User: The target is the bacterial transcriptional repressor NrdR, and the binder is a 90-residue minibinder.
Target sequence: MPKIIKQRNNMREPFNEQKLREGLYRALEKRPVGEEEVEKLIEDIKKDIRATGEREVKSRLIGEVIMKRLRGLDEVAFIRFASVYRRFEDITEFSEEVEKLTKD
Starting binder: SDEKEEVKFMASGLLYLMKLLLKLAKKSGKEAEKIVEKIEKKVEELKEYSENAKFIGEFYEKIIKKYRESKGKNIKAVYEEVSEKWFGLV

Folding the sequences together gives this model.
């Protein structure tokens, strides 16, 4: 797994699968998504990140991968995750994605 | 379906709050106070709507609480601090 470049301070950290798992379980709390589906989601996220071919990836990219996968799996979990994960500078760009959900 | 309406309510509420945070970053004094009050009102609406919407309301409630405790510290800095600690992903 590539190292993670934190957007706030440009520090490099190893990929932490346990933190990813904990965050996903929080976003999926009380949702009709089983443990097997969450483990498959984690593996799919890891595959998407590895597919970039990069040795280091920005934490923003990881958040985007997570949100894409969550949107296809559970829209409530997607909104929960998205409400917290977005950086302040990304709010304007992100609002376009959220607006699509209000028009369906 | 009821879930589809819930998603729309959550999404529109989140959009409203996001836009208010951007405005708050550019305002001070009485104008900032009015924006904070609008945020607090929407937070209560989300918390009363459903358990799923309450998640969003609680996050923004923590942002505003920290903002008030900081005596008007930069809202961007408060947002980044709270969001980083809330999930702590990767």
């Amino acid at each position: 797994m590539p190292k993670i470049i934190k957007q706030r301070n440009n520090m490099r950290e190893p990929f932490n699968e346990q933190k990813l798992r904990e965050g996903l379980y929080r976003a999926l709390e009380k949702r009709p998504v089983g443990e097997e589906e969450v483990e498959k989601l984690i593996e799919d996220i890891k595959k998407d990140i590895r597919a970039t071919g990069e040795r280091e990836v920005k934490s923003r990219l990881i958040g985007e991968v997570i949100m894409k996968r969550l949107r296809g799996l559970d829209e409530v979990a997607f909104i929960r995750f998205a409400s917290v994960y977005r950086r302040f500078e990304d709010i304007t760009e992100f609002s376009e994605e959220v607006e699509k959900l209000t028009k369906d | 379906s009821d879930e589809k309406e819930e998603v729309k309510f959550m999404a529109s509420g989140l959009l409203y709050l996001m836009k208010l945070l951007l405005k708050l970053a550019k305002k001070s004094g009485k104008e900032a106070e009015k924006i904070v009050e609008k945020i607090e009102k929407k937070v209560e609406e989300l918390k009363e709507y459903s358990e799923n919407a309450k998640f969003i309301g609680e996050f923004y409630e923590k942002i505003i609480k920290k903002y008030r405790e900081s005596k008007g510290k930069n809202i961007k800095a408060v947002y980044e601090e709270v969001s980083e600690k809330w999930f702590g992903l990767v």
Every structure and every effect on binding discussed here is a computed prediction; nothing has been measured.
Take V90D first. Val90 is the binder's final residue, in the loop after the fourth helix, and its backbone hydrogen-bonds to the target's Lys6. What does aspartate do?

Expert: Predicted affinity is unchanged, so the starting design remains the current lead. Asp90 forms salt bridges with the target's Lys6 and Arg8. Opposite charges suit each other, but the new bridges probably only make up for the backbone bond they replace.

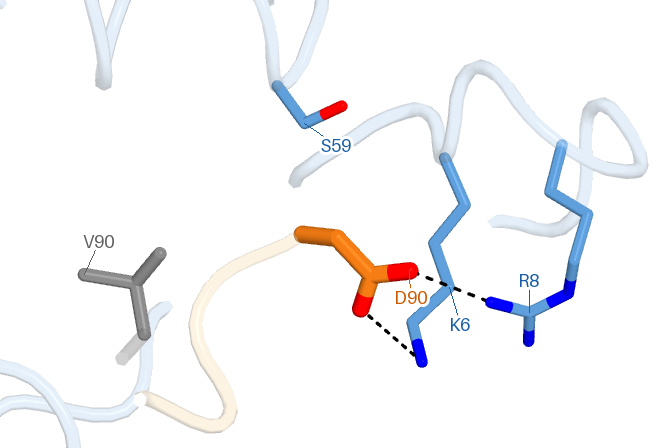
V90D, with the old side chain in gray, the new one in orange and the target's Lys6, Arg8 and Ser59 in blue; the old binder is laid onto the new pose. Only one of the repeated predictions is pictured each time, with dashes for its possible hydrogen bonds; some don't hold up in repeat predictions, and the text doesn't count them.

User: At the other end, E3P changes the start of the first helix. Glu3 makes a salt bridge with the target's Arg31. Does proline matter there?

Expert: It makes no real difference to predicted binding, and the current lead stays. Pro3 has no charge to offer Arg31 and finds no lasting partner, while the binder's Val7 loses touch with Ile79 and Leu101. That bridge seems to be worth little.

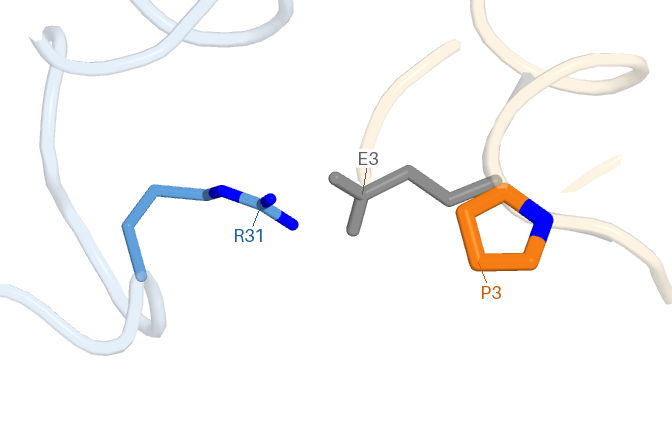
E3P near the target's Arg31.

User: Now N52S, in the third helix. Asn52 lies against the target's Val76 and hydrogen-bonds to Arg80. What happens with the shorter serine?

Expert: The swap is predicted to strengthen binding, so this candidate becomes the current lead and Ser52 is carried forward. Both the backbone and the side chain of Ser52 hydrogen-bond to Arg80, though contact with Val76 is lost. A small polar residue can evidently keep hold of the arginine, but the contacts don't fully explain the gain.

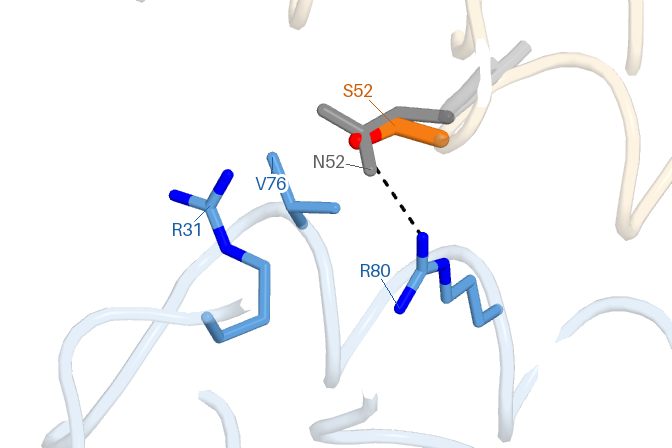
N52S beside the target's Arg31, Val76 and Arg80.

User: Then three swaps together in the first helix: V7I, A11V and L21Q. Val7 touches the target's Glu75, Ile79 and Leu101; Ala11 sits lightly among Ile79, Val98, Leu101 and Thr102; Leu21 rests on Phe88.

Expert: Predicted affinity holds steady, and the current lead is kept. Ile7 trades Leu101 for Val76, Val11 settles on Val98 and Thr102, and Gln21 stays on Phe88 while hydrogen-bonding to Arg86. Elsewhere, the binder's Ile56 loses Ser83. Gains and losses may cancel, but the three effects can't be separated.

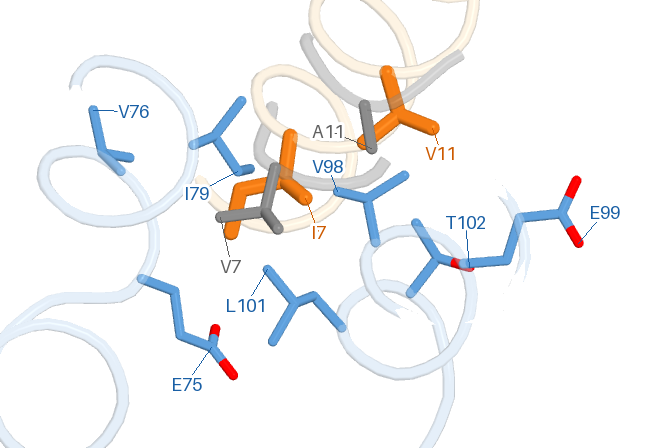
V7I and A11V, with the target's Glu75, Val76, Ile79, Val98, Glu99, Leu101 and Thr102.

User: Back to the third helix with S52D. Ser52 holds Arg80 through backbone and side-chain hydrogen bonds. Would a negative charge hold it better?

Expert: Predicted affinity falls, and Ser52 stays in the current lead. Yet Asp52 gains salt bridges with the target's Arg31 and Arg80 and touches Val76. The binder's Phe55 does lose Arg26. Possibly the charge costs more to strip of water than the bridges repay; the contacts alone don't settle it.

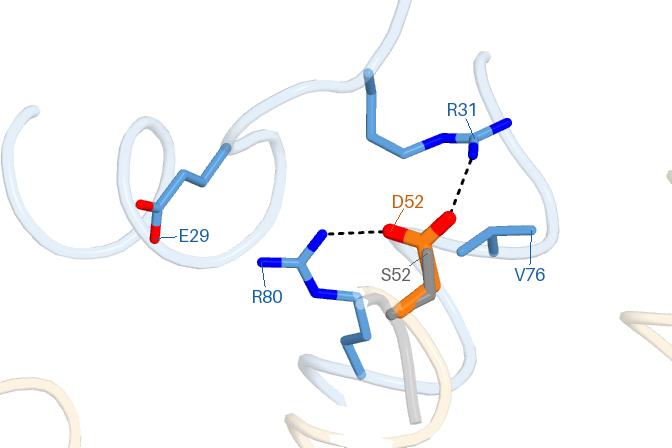
S52D, with the target's Glu29, Arg31, Val76 and Arg80.

User: What about S83F in the fourth helix? Ser83 is a small residue resting on the target's Val84.

Expert: This candidate is predicted to bind less well, so it is dropped. Phe83 reaches Val84, Tyr85, Arg86 and Arg87, which is more contact, not less. However, the binder's Lys76 loses its salt bridge with Glu89. A likely reading is that the large ring crowds a spot that suits a small side chain.

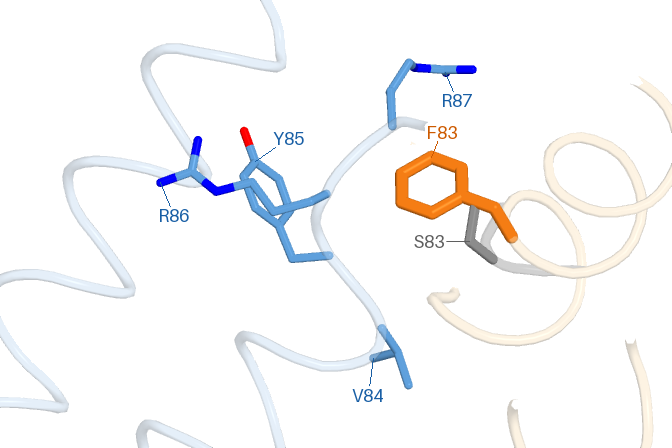
S83F against the target's Val84, Tyr85, Arg86 and Arg87.

User: F87Y is a gentler change near the end of that helix. Phe87 nestles against the target's Gly23, Phe81 and Val84. Does an added hydroxyl help?

Expert: It neither helps nor hurts: predicted affinity is level, and the current lead keeps Phe87. Tyr87 holds the same three contacts and adds Arg26, while the binder's Glu84 no longer rests on Arg8. The aromatic ring, common to both, probably does most of the work.

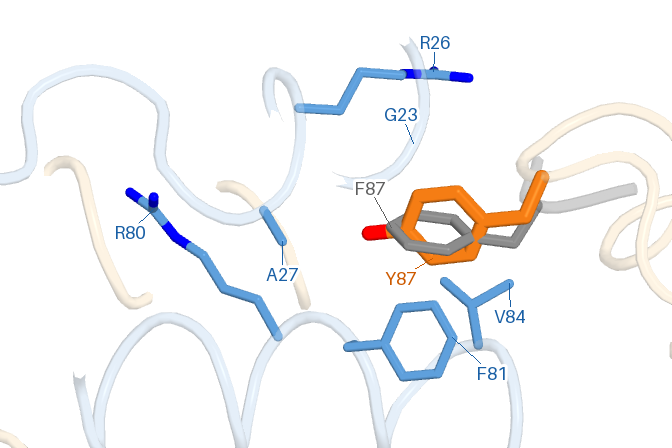
F87Y, with the target's Gly23, Arg26, Ala27, Arg80, Phe81 and Val84.

User: E80D keeps the charge and shortens the side chain. Glu80, also in the fourth helix, sits near the target's Glu89, a like charge.

Expert: Predicted affinity rises. The candidate is the new current lead, with Asp80 joining Ser52. Asp80 forms a salt bridge with the target's Arg87 and is no longer listed beside Glu89. Exchanging a repulsive neighbor for an attractive one is a plausible reason.

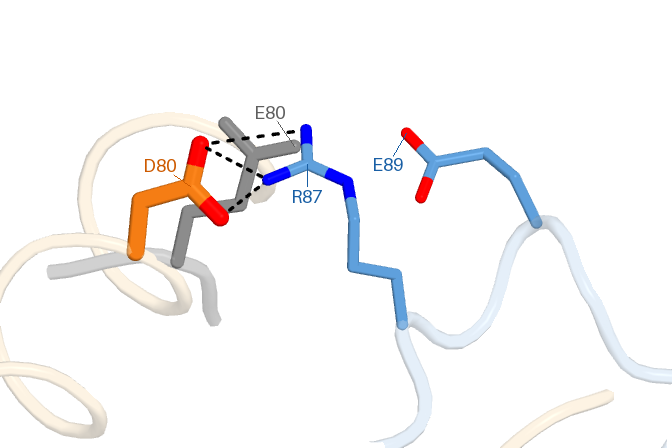
E80D near the target's Arg87 and Glu89.

User: Another set of three: M10E, S52A and K76F. Met10, in the first helix, rests on the target's Val76 and Ile79. Ser52 offers Arg80 a backbone hydrogen bond. Lys76, in the fourth helix, pairs with Glu89 but sits close to Arg87.

Expert: Predicted affinity is much lower, and none of the three is kept. Glu10 forms a salt bridge with the target's Arg80, Ala52 merely lies against Arg80, and Phe76 rests on Phe88. Placing a charge where Met10 met greasy residues is a suspect, but no swap was tested alone here, so the blame stays shared.

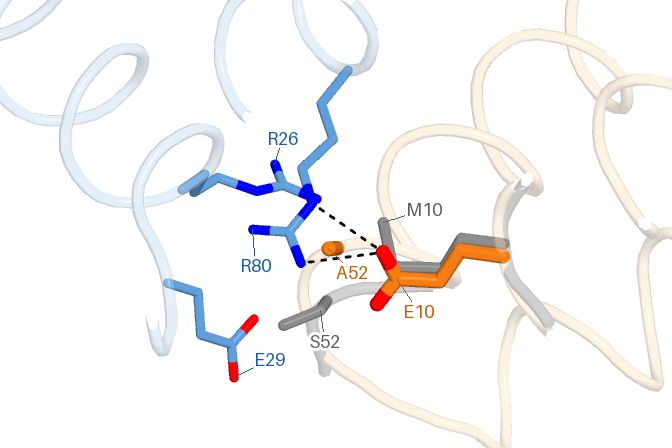
M10E and S52A, with the target's Arg26, Glu29 and Arg80; the old binder is laid onto the new pose.

User: E51S removes a charge from the third helix. Glu51 has a salt bridge with the target's Lys30, and its backbone hydrogen-bonds to Arg80.

Expert: Predicted binding doesn't move, and the current lead stands. Ser51 only grazes Lys30 and Arg80, so both bonds go. The pairing with Lys30 seems to add little.

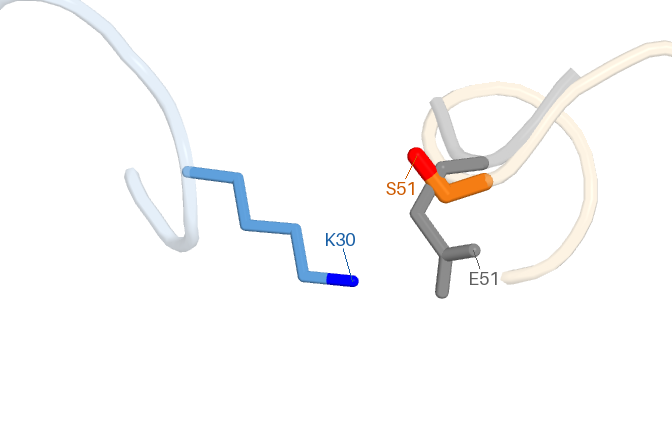
E51S beside the target's Lys30.

User: And E51Q, which keeps nearly the same size but drops the charge?

Expert: Again there is no predicted change, and Glu51 remains. Gln51 also has just light contact with Lys30 and Arg80. With both a short and a long neutral side chain tolerated, neither charge nor length appears critical at this position.

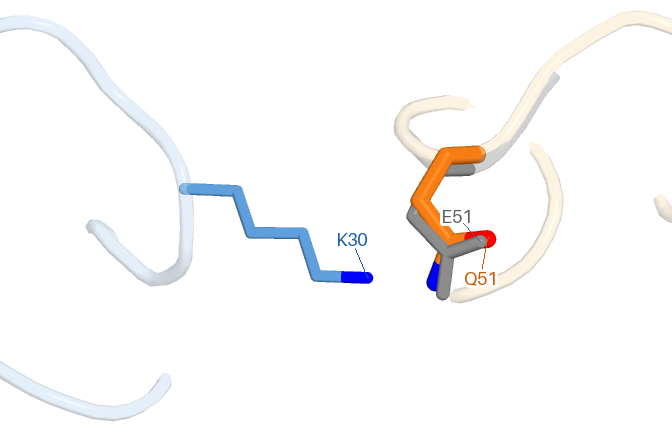
E51Q beside the target's Lys30.

User: E84A is a similar test in the fourth helix, where Glu84 makes salt bridges with the target's Lys6 and Arg8.

Expert: Predicted affinity stays put, as does the current lead. Ala84 keeps only a faint contact with Arg8, and the binder's Glu51 loses its backbone bond to Arg80. These bridges, too, look dispensable in the model, perhaps because water serves the separated charges almost as well.

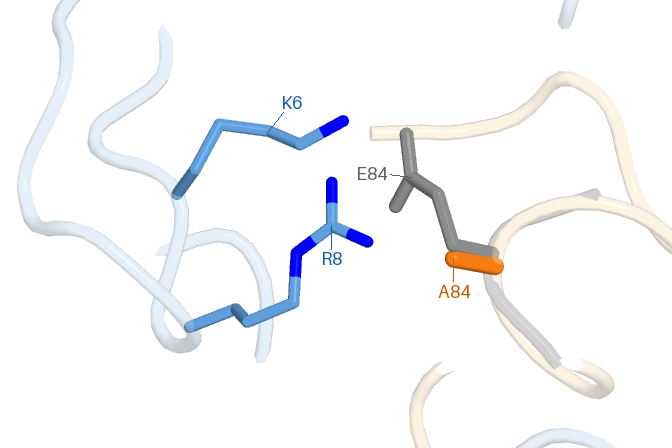
E84A near the target's Lys6 and Arg8.

User: L14R goes to the middle of the first helix. Leu14 is pressed against the target's Ser83 and Phe94. Can arginine fit?

Expert: It is predicted to weaken binding greatly, and Leu14 is retained. Arg14 still touches Ser83 and Phe94, and its side chain hydrogen-bonds to the backbone of Ser83. Meanwhile, the binder's Met18 loses Phe94. A long, charged residue is probably a poor substitute for leucine in a greasy patch, and one hydrogen bond doesn't make up for it.

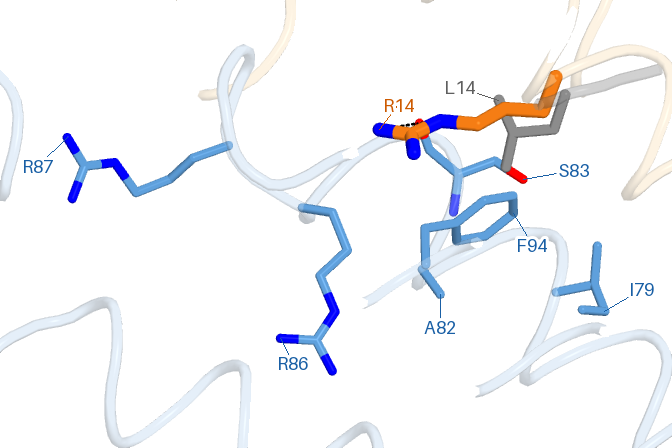
L14R, with the target's Ile79, Ala82, Ser83, Arg86, Arg87 and Phe94.

User: Return to the binder's last residue, with V90Q. Val90 still has its backbone hydrogen bond to Lys6. What does a longer, neutral, polar side chain do?

Expert: This one is predicted to strengthen binding. Gln90 enters the current lead alongside Ser52 and Asp80. Its backbone now bonds with the backbones of the target's Gln7 and Arg8, while its side chain hydrogen-bonds to Arg87 and to the backbone of Tyr85. Glutamine's polar group likely helps by satisfying several partners at once.

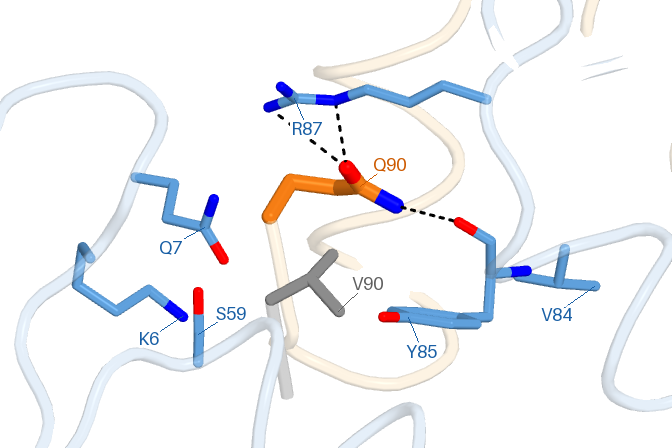
V90Q, with the target's Lys6, Gln7, Ser59, Val84, Tyr85 and Arg87.

User: A11F puts a big ring in the first helix, where Ala11 touches the target's Val98. Is there room?

Expert: Apparently not enough: predicted affinity is lower, and Ala11 stays. Phe11 does reach Ile79, Val98, Leu101 and Thr102, but the binder's Lys4 loses its salt bridge with Glu75, and Lys8 loses Thr102. The bulk may be disturbing its neighbors.

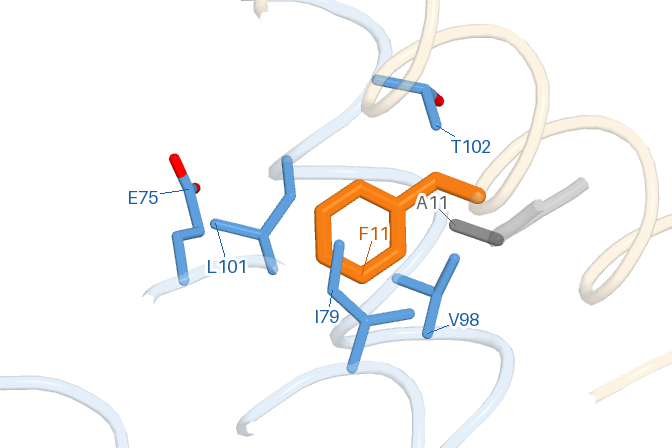
A11F among the target's Glu75, Ile79, Val98, Leu101 and Thr102.

User: S52N restores the original asparagine in the current lead. Ser52 now touches Val76, and its backbone hydrogen-bonds to Arg80.

Expert: No shift in predicted affinity appears, so Ser52 is left in place. Asn52 also touches Val76 and hydrogen-bonds to Arg80. Serine's earlier advantage therefore seems to depend on the rest of the design.

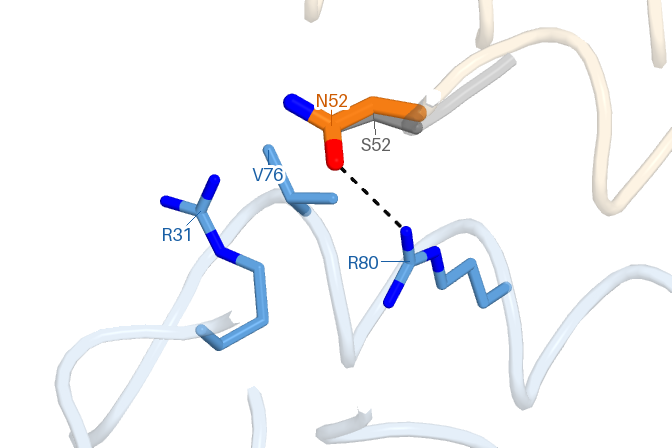
S52N beside the target's Arg31, Val76 and Arg80.

User: Three more swaps in the first helix: K19E, L21N and A25S. Lys19 rests on the target's Ile91, Leu21 on Phe88, and Ala25 sits only lightly near Phe88.

Expert: Predicted affinity is higher for the trio, and all three join the current lead. Glu19 has little contact with Ile91, Asn21 stays on Phe88, and Ser25 touches nothing consistently. The binder's Met18 gains Arg86 and Ile75 gains Phe88, but Ser83 loses Val84. These contacts don't clearly explain the gain, and no single swap can claim it.

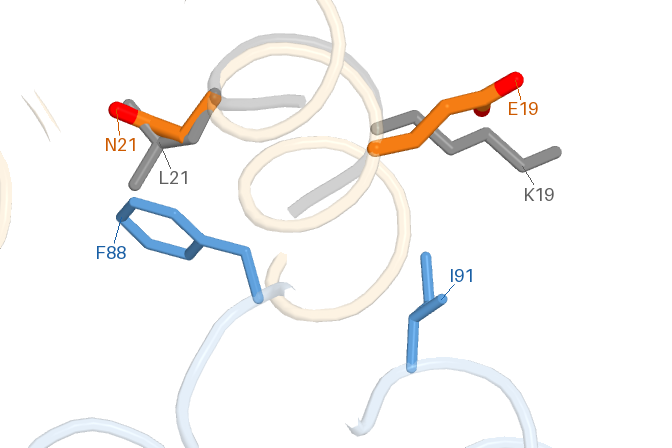
K19E and L21N near the target's Phe88 and Ile91.

User: Which design does that leave, and what does this target want from a binder?

Expert: The best candidate carries K19E, L21N, A25S, N52S, E80D and V90Q, and its predicted affinity is far higher than the starting design's.
Final binder: SDEKEEVKFMASGLLYLMELNLKLSKKSGKEAEKIVEKIEKKVEELKEYSESAKFIGEFYEKIIKKYRESKGKNIKAVYDEVSEKWFGLQ

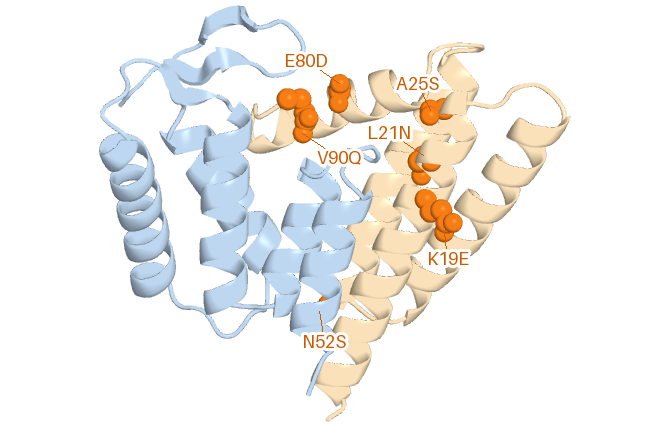
The whole final complex, with the target in pale blue, the binder in pale orange and the side chains that differ from the start as orange spheres.

The predictions favor a greasy face on the first helix. Met10, Leu14, Leu15, Met18 and Leu22 cover the target's Val76, Ile79, Phe88, Ile91 and Phe94. Leu14 is the clearest case, since arginine there costs a great deal. Position 11 should stay small: phenylalanine hurts, while valine was tried only in company. Polar residues at 19, 21 and 25 are favored as a set.

On the third helix, Phe55, Ile56 and Phe59 supply greasy contacts in the model, though none was varied. Position 52, facing Arg80, suits a small, neutral, polar residue, serine or asparagine; aspartate does worse despite its salt bridges.

On the fourth helix, the predictions favor an aromatic residue at 87, a small one at 83 and aspartate at 80, within reach of Arg87. At the tail, glutamine at 90 does better than valine, whereas aspartate only matches it.

What to avoid is charge in the greasy patch and bulk where space is tight. Nor should salt bridges be counted as gains in themselves: losing those at 3, 51 or 84 changes little in the predictions.